The target is a ribosome hibernation promoting factor from Planctomycetota, or possibly one domain of it. The binding site is a largely helical surface bordered by loop and strand residues, and the binder is a nanobody of 126 residues.

Target sequence: MELKITGRHLEITPAINDYASRKCARFDRYFDRIQSIEVVIDKLGQSFEVEVIVDVEHHDSFIAKAKDEDLYACIDSVSDKIERQLTDHKEKLRNRKHVK

Starting nanobody: QVQLVESGGGLVQAGGSLRLSCAASGRTSDTIFMGWFRQAQGKEREFVATIARRIPLTYYTNSVKGRFTISRDDATNTVYLQMNSLKPEDTAIYYCAAVSDLTPSGRMSVSQVLYWGQGTQVTVSS

Predicted starting complex, target first:
């Protein structure tokens, strides 16, 4: 599984990289066929926008965005959204096996 | 259930090296981080190092930075601790541990441990 963290209009500090990486490490708990994760952090004046793109095998990417003046709140919010999408996808796959 | 099996402990002279292994078997979906604690006689278990299962994220306690290296083999669910420049104060029982999350400071805490290994003794003579 590959992880790429990119900053736009800001420097990705070791603290930012560490926090985002720890949140992304948890995605594997919710779905085990993740191929790559990209985190894009953009500073827009007084606020931040965080986008996370998760590629899984045989499916369109899962994408979430959040915007907040607190960067760590952005990362938390987008992480929660991704975890929900992965959980919902896992449930859909399990139901398809069961029904068919 | 996850089972953790350590190996590689032993007796070594100060300045020497040892490599510990921890093989995980069973359902590992909850074990996002694996790593090591150690317990010297008469002391509490202390965090040594941890590594994320699938991304390049590692943490070390300060006293082992630069001397110990944690690594993993994802295909075999095995974590390694390469211990170089060993000192008598490194003498302890080393326990493999698995957790689903870290403390805010990037460590494993005993209360978070989901699974423990049985421990392997490391003795460093002066």
């Amino acid at each position: 599984m590959e992880l790429k963290i990119t900053g736009r209009h800001l420097e990705i500090t070791p603290a930012i990289n560490d926090y985002a990486s720890r949140k992304c490490a948890r995605f594997d708990r919710y779905f085990d066929r993740i191929q790559s994760i990209e985190v894009v952090i953009d500073k827009l004046g007084q606020s931040f926008e965080v986008e996370v793109i998760v590629d899984v095998e045989h499916h369109d990417s899962f994408i979430a965005k959040a915007k907040d003046e607190d960067l760590y709140a952005c990362i938390d919010s987008v992480s929660d959204k991704i975890e929900r999408q992965l959980t919902d996808h896992k449930e859909k796959l399990r139901n398809r096996k069961h029904v068919k | 259930q996850v089972q953790l099996v350590e190996s590689g402990g032993g007796l070594v002279q100060a300045g020497g090296s040892l490599r510990l292994s921890c093989a995980a078997s069973g359902r590992t979906s909850d074990t996002i981080f694996m790593g090591w604690f150690r317990q010297a006689q008469g002391k509490e278990r202390e965090f040594v190092a941890t590594i994320a299962r699938r991304i390049p994220l590692t943490y070390y306690t300060n006293s082992v930075k630069g001397r110990f290296t944690i690594s993993r083999d994802d295909a075999t669910n095995t974590v390694y601790l390469q211990m170089n420049s060993l000192k008598p104060e490194d003498t302890a029982i080393y326990y493999c541990a698995a957790v689903s999350d870290l403390t805010p400071s990037g460590r494993m805490s005993v209360s978070q441990v989901l699974y423990w290994g049985q421990g392997t003794q490391v003795t460093v003579s002066s």

Numbering runs sequentially along each chain and follows no antibody scheme. The target's helical residues at the site are Asp18, Ser21, Arg22, Ala25, Arg26, Asp28 and Arg29, with Leu3 in a strand and Met1, Asp32 and Ile34 in loops. All structures and effects described here are computed, not measured.

Every substitution is in the nanobody, and each mutant is compared with the reference, the best design so far. The first reference is the starting nanobody, which has no reliably modelled position on the target.

## Ile32 to Ser

Ile32, in CDR1, has no assignable contacts in the starting design. Changing it to the small, polar Ser reduces predicted binding. The mutant's placement is also uncertain, so contacts offer no explanation.

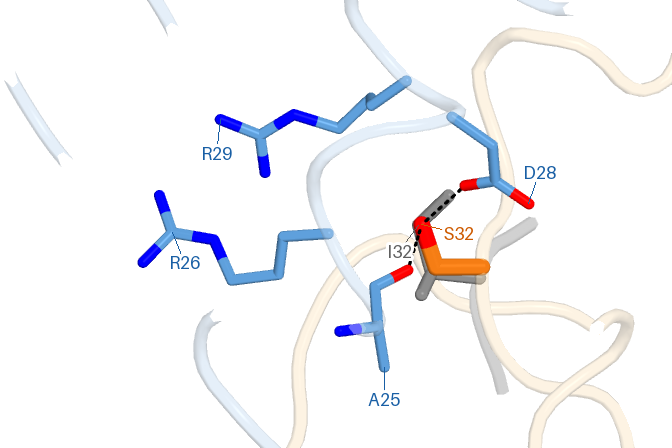
Ile32 to Ser near target Ala25, Arg26, Asp28 and Arg29, with the old side chain gray, the new one orange and target residues blue. Each close-up shows one of several predicted models, with close polar atoms joined by dashes; the text counts only contacts that most of the models share.

## Leu57 to Val

This substitution shortens a CDR2 side chain whose partners are likewise undefined. Predicted affinity is lower. No dependable binding mode emerges to show why.

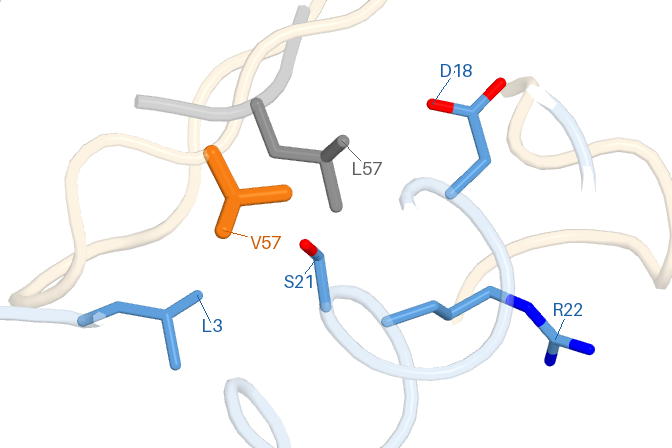
Leu57 to Val, with target Leu3, Asp18, Ser21 and Arg22.

## Ile32 to Trp and Pro104 to Gln

This mutant enlarges position 32 and replaces a CDR3 proline, neither with known contacts. The pair is predicted to destabilize the complex. Docking remains uncertain, and the two effects cannot be separated.

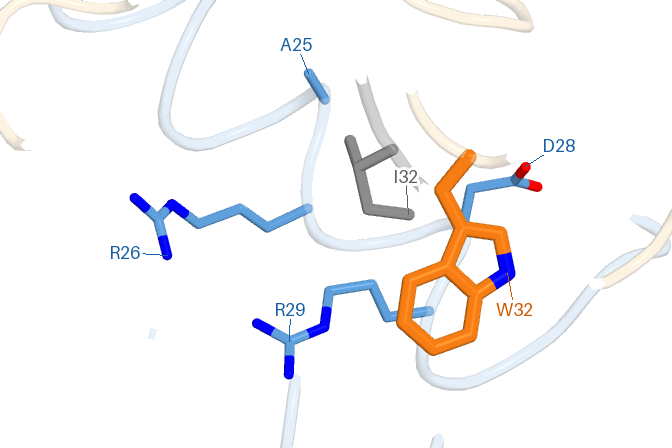
Ile32 to Trp, with target Ala25, Arg26, Asp28 and Arg29.

## Gly106 to Met

Gly106, in CDR3, has no side chain and no established contacts. With Met in its place, predicted binding is greatly improved, and the mutant becomes the reference. The nanobody now docks convincingly, with Met106 lying against target Asp18 and Arg22. Charged residues have nonpolar carbons in their side chains, and the long, flexible methionine probably anchors the loop by covering them.

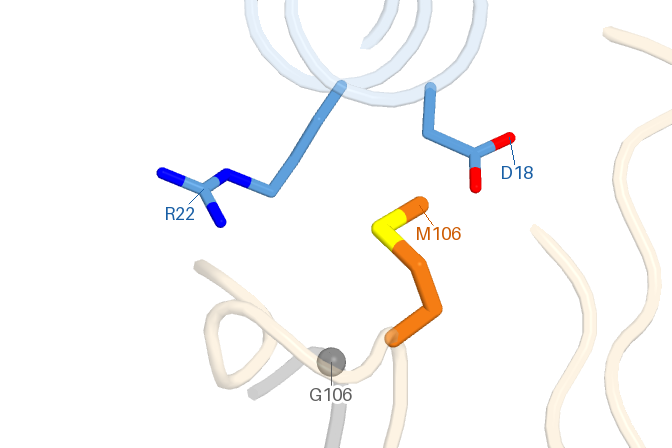
Gly106 to Met, with target Asp18 and Arg22.

## Asp101 to Gln and Pro104 to Asp

In CDR3, Asp101 forms a salt bridge with target Arg22 and rests against target Arg26, while Pro104 only grazes Arg22. Replacing both makes predicted affinity much lower, and the nanobody loses its defined placement. The missing charge at 101, the missing proline ring, or both could be responsible.

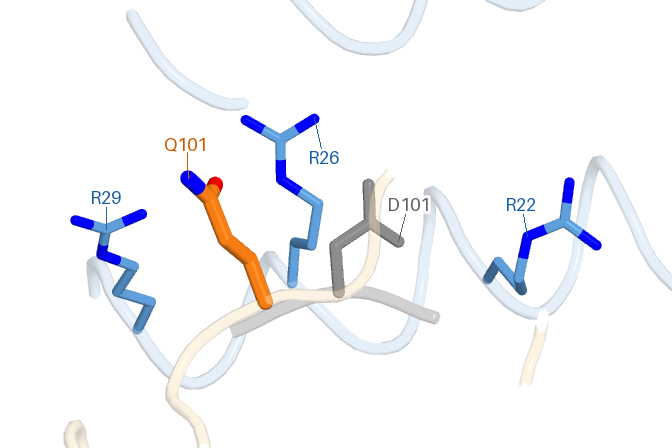
Asp101 to Gln, with target Arg22, Arg26 and Arg29.

## Tyr59 to His and Leu102 to Tyr

Tyr59, in CDR2, contacts and hydrogen-bonds to target Asp18, and Leu102, in CDR3, leans on target Arg22. Together the substitutions are predicted to destabilize the complex severely. No reliable docking remains. His may fall short of Asp18, or Tyr may crowd Arg22, but neither is tested alone.

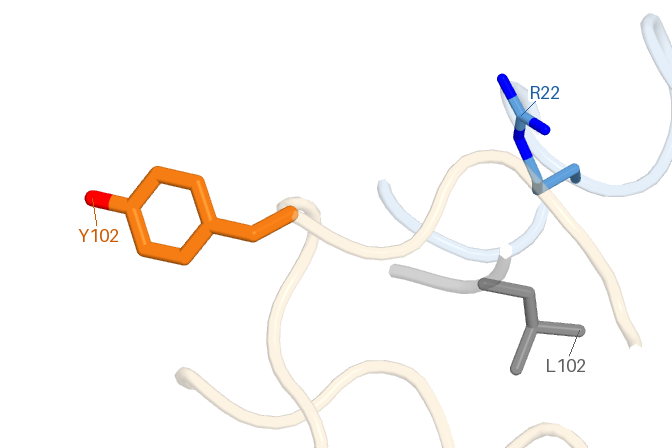
Leu102 to Tyr beside target Arg22, with the mutant laid onto the earlier design's pose.

## Arg54 to Gly

Arg54, in CDR2, packs against target Met1 and Asp28, forms a salt bridge with Asp28, and hydrogen-bonds to the backbone of target Ile34. Predicted binding is sharply reduced with Gly, and the model no longer settles on a binding mode. Arginine's reach and positive charge probably secure this edge of the site, and glycine supplies neither.

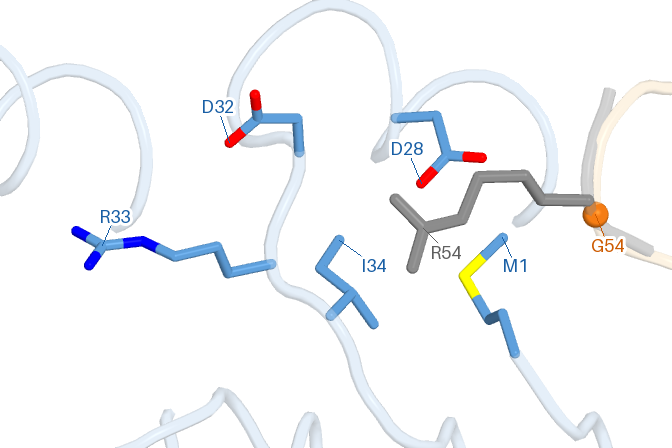
Arg54 to Gly, with target Met1, Asp28, Asp32, Arg33 and Ile34.

## Pro104 to Gly

Pro104, which just brushes target Arg22, now changes alone. Predicted affinity is far lower, and the docking becomes uncertain. So slight a contact hardly explains the loss. More likely, the proline ring holds CDR3 in a shape that flexible glycine cannot maintain.

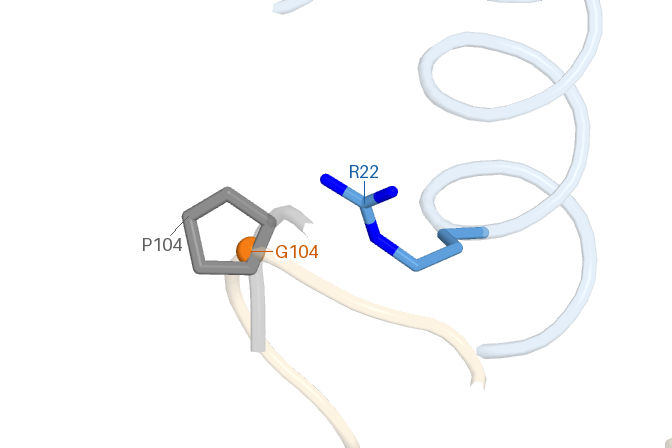
Pro104 to Gly, with target Arg22.

## Met106 to Pro

Here proline replaces the methionine that covers target Asp18 and Arg22. The change is predicted to destabilize the complex greatly, leaving no trustworthy placement. Proline lacks methionine's reach and restricts the backbone, so it may both uncover this patch and distort the loop.

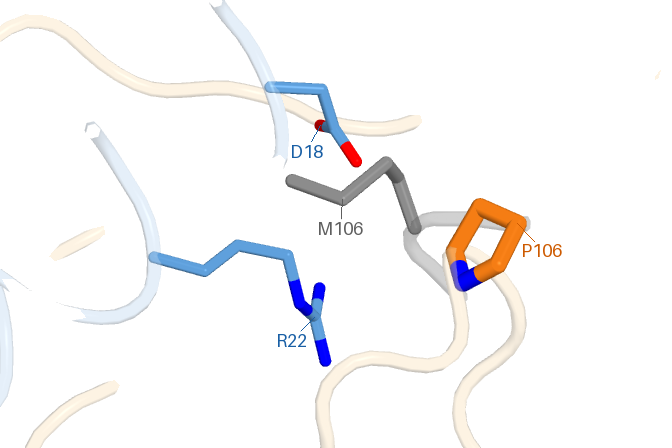
Met106 to Pro, with target Asp18 and Arg22.

## Pro56 to Lys

Pro56, in CDR2, makes marginal contact with target Met1. Predicted binding is improved with Lys, which is carried forward in the reference. Lys56 has no persistent contact with the target, so the benefit seems indirect, perhaps from a freer CDR2 backbone.

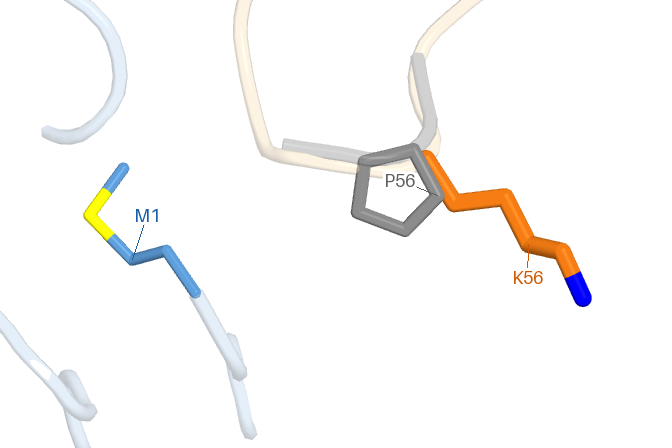
Pro56 to Lys, with target Met1.

## Thr103 to Gly

Thr103, in CDR3, lies at the fringe of target Arg22. Removing its side chain makes predicted affinity much lower. The Gly103 backbone hydrogen-bonds to Arg22, and nanobody Leu57 gains contact with target Asp18. However, nanobody Tyr59 loses its packing and hydrogen bond with Asp18, and the backbone of nanobody Ser100 loses its hydrogen bond to target Arg26. The interface apparently rearranges at a net cost.

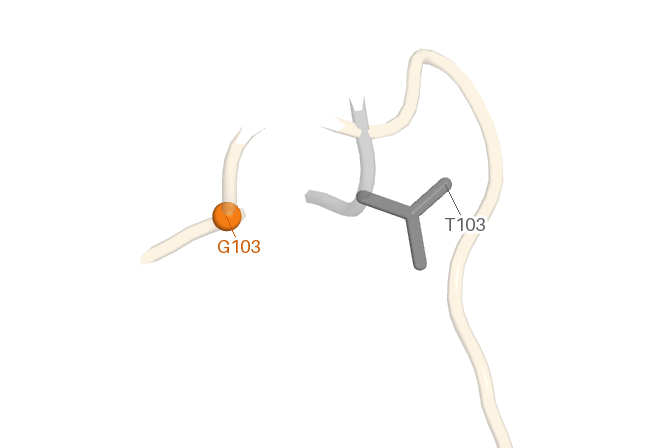
Thr103 to Gly, with the old binder laid onto the new pose and no target residue close enough to draw.

## Met106 to Gly and Ser109 to Thr

Met106 packs against target Asp18 and Arg22, whereas Ser109, also in CDR3, has no lasting contact. Predicted binding is greatly reduced in the double mutant. Gly106 scarcely reaches Arg22. Nanobody Tyr59 and the Pro104 backbone gain contacts with that arginine, but the Asp101 salt bridge and Leu102 backbone hydrogen bond to it disappear. This fits an anchoring role for Met106, although Thr109 may contribute to the loss.

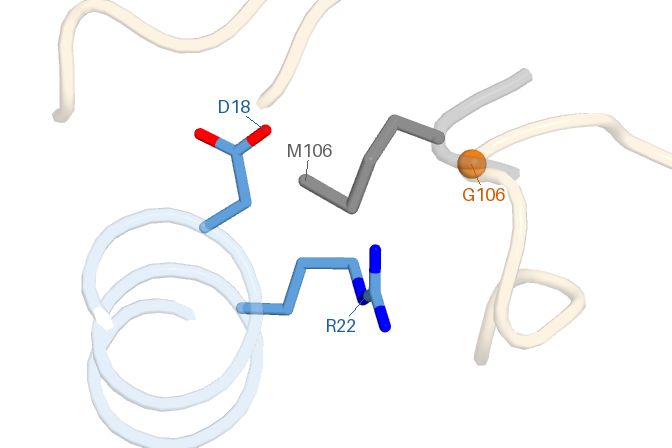
Met106 to Gly, with target Asp18 and Arg22.

## Thr103 to Val

Valine keeps the branched shape of Thr103, which grazes target Arg22, but lacks its hydroxyl. The substitution is predicted to destabilize the complex strongly. The backbones of Val103 and Pro104 gain hydrogen bonds to Arg22, yet nanobody Tyr59 again lets go of target Asp18, and Ser100 loses its bond to target Arg26. Since Gly and Val cause the same losses, the hydroxyl probably helps organize CDR3.

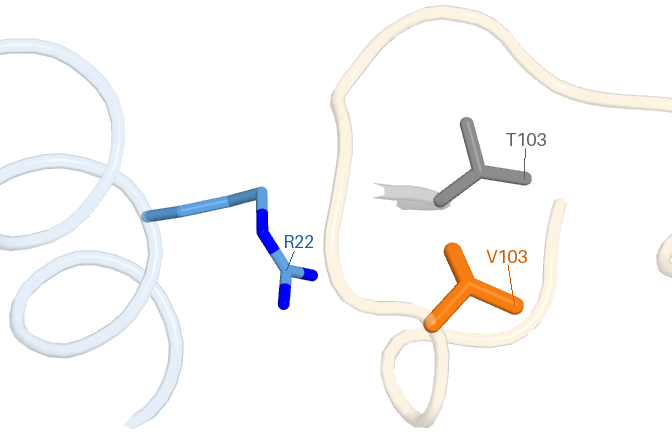
Thr103 to Val, with target Arg22.

## Asp101 to Gly

This substitution alone removes the side chain that pairs with target Arg22 and packs against target Arg26. Predicted affinity falls steeply, and no defined binding mode survives. Together with the earlier Gln mutant, this suggests that a negative charge is needed beside these arginines.

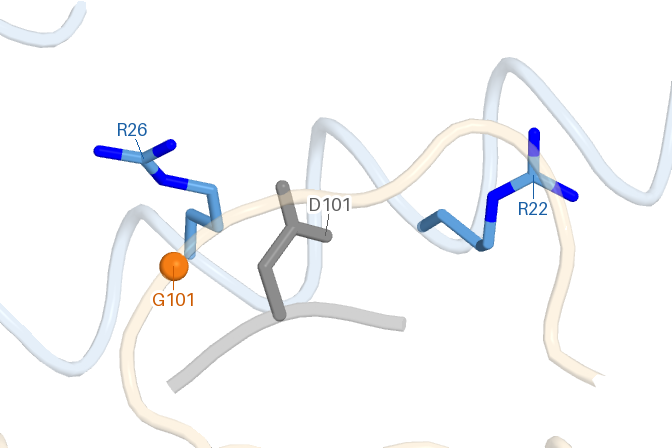
Asp101 to Gly, with target Arg22 and Arg26.

## Thr28 to Ser and Val110 to Ala

Neither Thr28 in CDR1 nor Val110 in CDR3 touches the target consistently. Trimming both is predicted to stabilize the complex, and the mutant becomes the reference. The new residues also lack steady contacts, but nanobody Ser29 now rests against target Arg29. A small shift of CDR1 may be involved, though neither substitution can be credited alone.

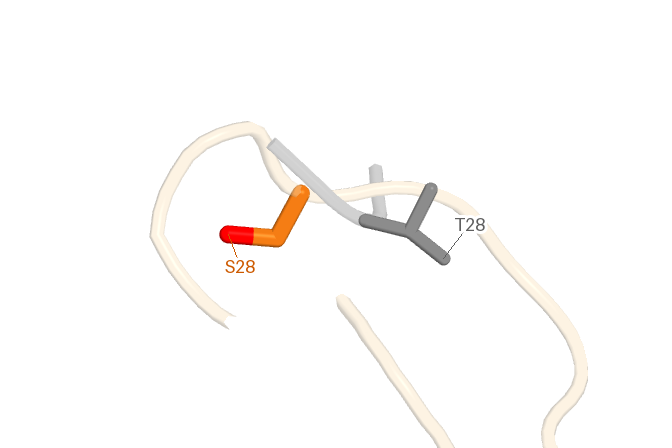
Thr28 to Ser, with no target residue close enough to draw.

## Lys56 to Pro

This mutant restores the original proline in place of Lys56, which has no regular target partner. Predicted binding is reduced. Pro56 makes no steady contact either, and neighboring Ile55 loses its packing against target Met1. Position 56 therefore seems to act through the shape of CDR2.

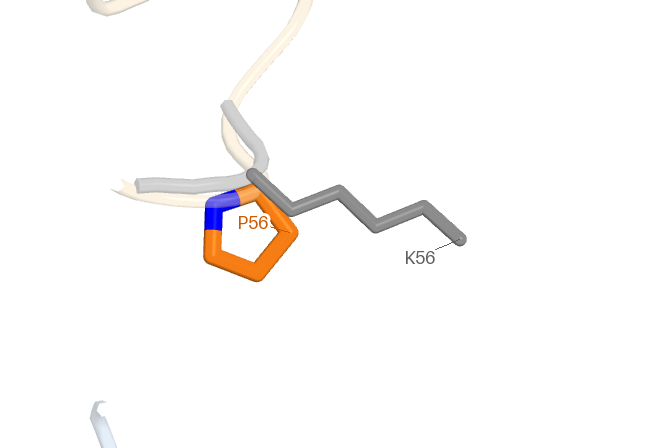
Lys56 to Pro, with no target residue close enough to draw.

## Ser109 to Thr

Ser109, which has no persistent target contact, now gains a methyl group without any accompanying substitution. Predicted affinity is lower. Thr109 forms no lasting contact, but nanobody Ile32 no longer packs against target Asp28. The contacts do not reveal how this effect reaches CDR1.

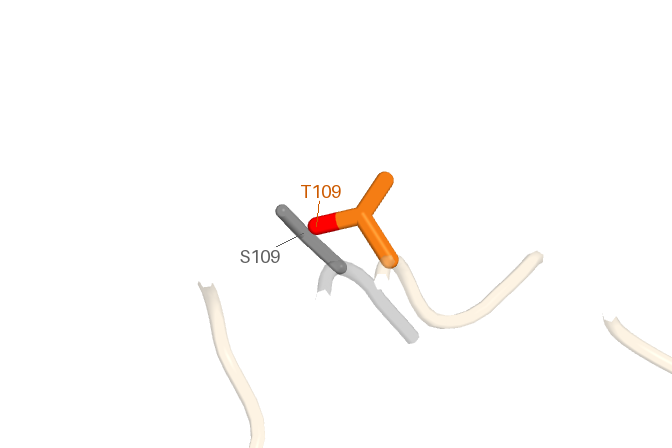
Ser109 to Thr, with no target residue close enough to draw.

## Ser105 to Asp

This substitution puts a negative charge at a CDR3 position with no steady target contact. Predicted binding is essentially unchanged, and the reference keeps Ser. Asp105 finds no stable partner, suggesting that an acid helps near this arginine-rich site only when positioned to pair.

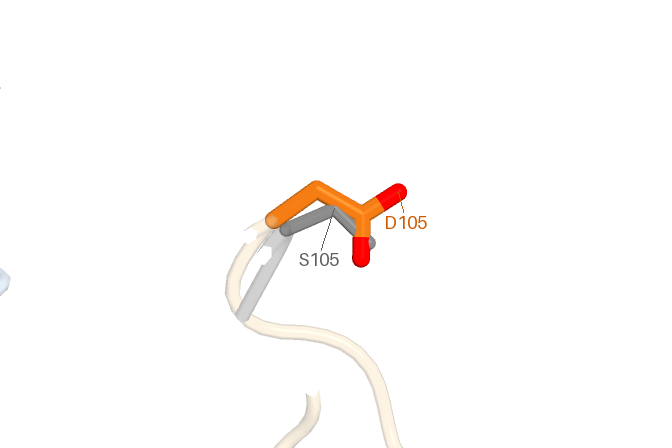
Ser105 to Asp, with no target residue close enough to draw.

## What the predictions favor

The best design carries Thr28 to Ser, Pro56 to Lys, Gly106 to Met and Val110 to Ala. Its interface is modelled with confidence, and its predicted binding is greatly improved over the start.

Final nanobody: QVQLVESGGGLVQAGGSLRLSCAASGRSSDTIFMGWFRQAQGKEREFVATIARRIKLTYYTNSVKGRFTISRDDATNTVYLQMNSLKPEDTAIYYCAAVSDLTPSMRMSASQVLYWGQGTQVTVSS

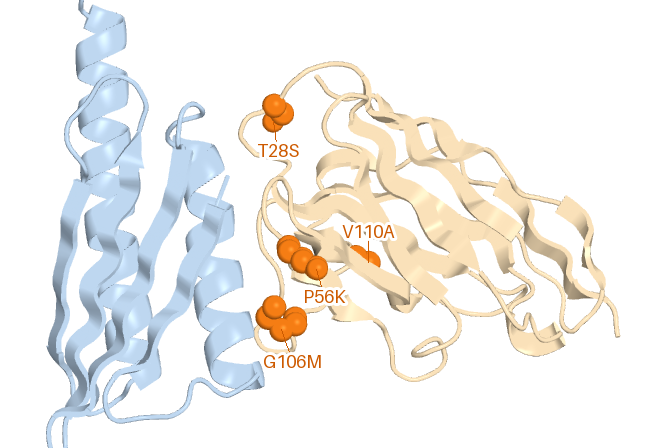
The final complex, with the target pale blue, the binder pale orange and side chains that differ from the start as orange spheres.

The predictions favor a binder that combines charge pairing with packing along the target's helical face. In CDR3, an acidic side chain at 101 pairs with target Arg22 and Arg26, while the backbones of Leu102 and Ser100 hydrogen-bond to those arginines, respectively. A long nonpolar side chain at 106 covers target Asp18 and Arg22.

Target Asp28 calls for positive partners, supplied by nanobody Arg53 and Arg54, and target Arg29 pairs with nanobody Asp30. Hydrophobic nanobody residues fill the surface between: Ile32 and Phe33 around target Ala25, Ile55 against target Met1, Leu3 and Ala25, and Leu57 against target Asp18, Ser21 and Arg22.

The models disfavor stripping the charged side chains from nanobody positions 54 and 101, or placing Gly or Pro at 106. They also favor keeping Thr103, Pro104 and Ser109 and avoiding Pro at 56. These positions touch the target little or not at all, but appear to shape the loops that do.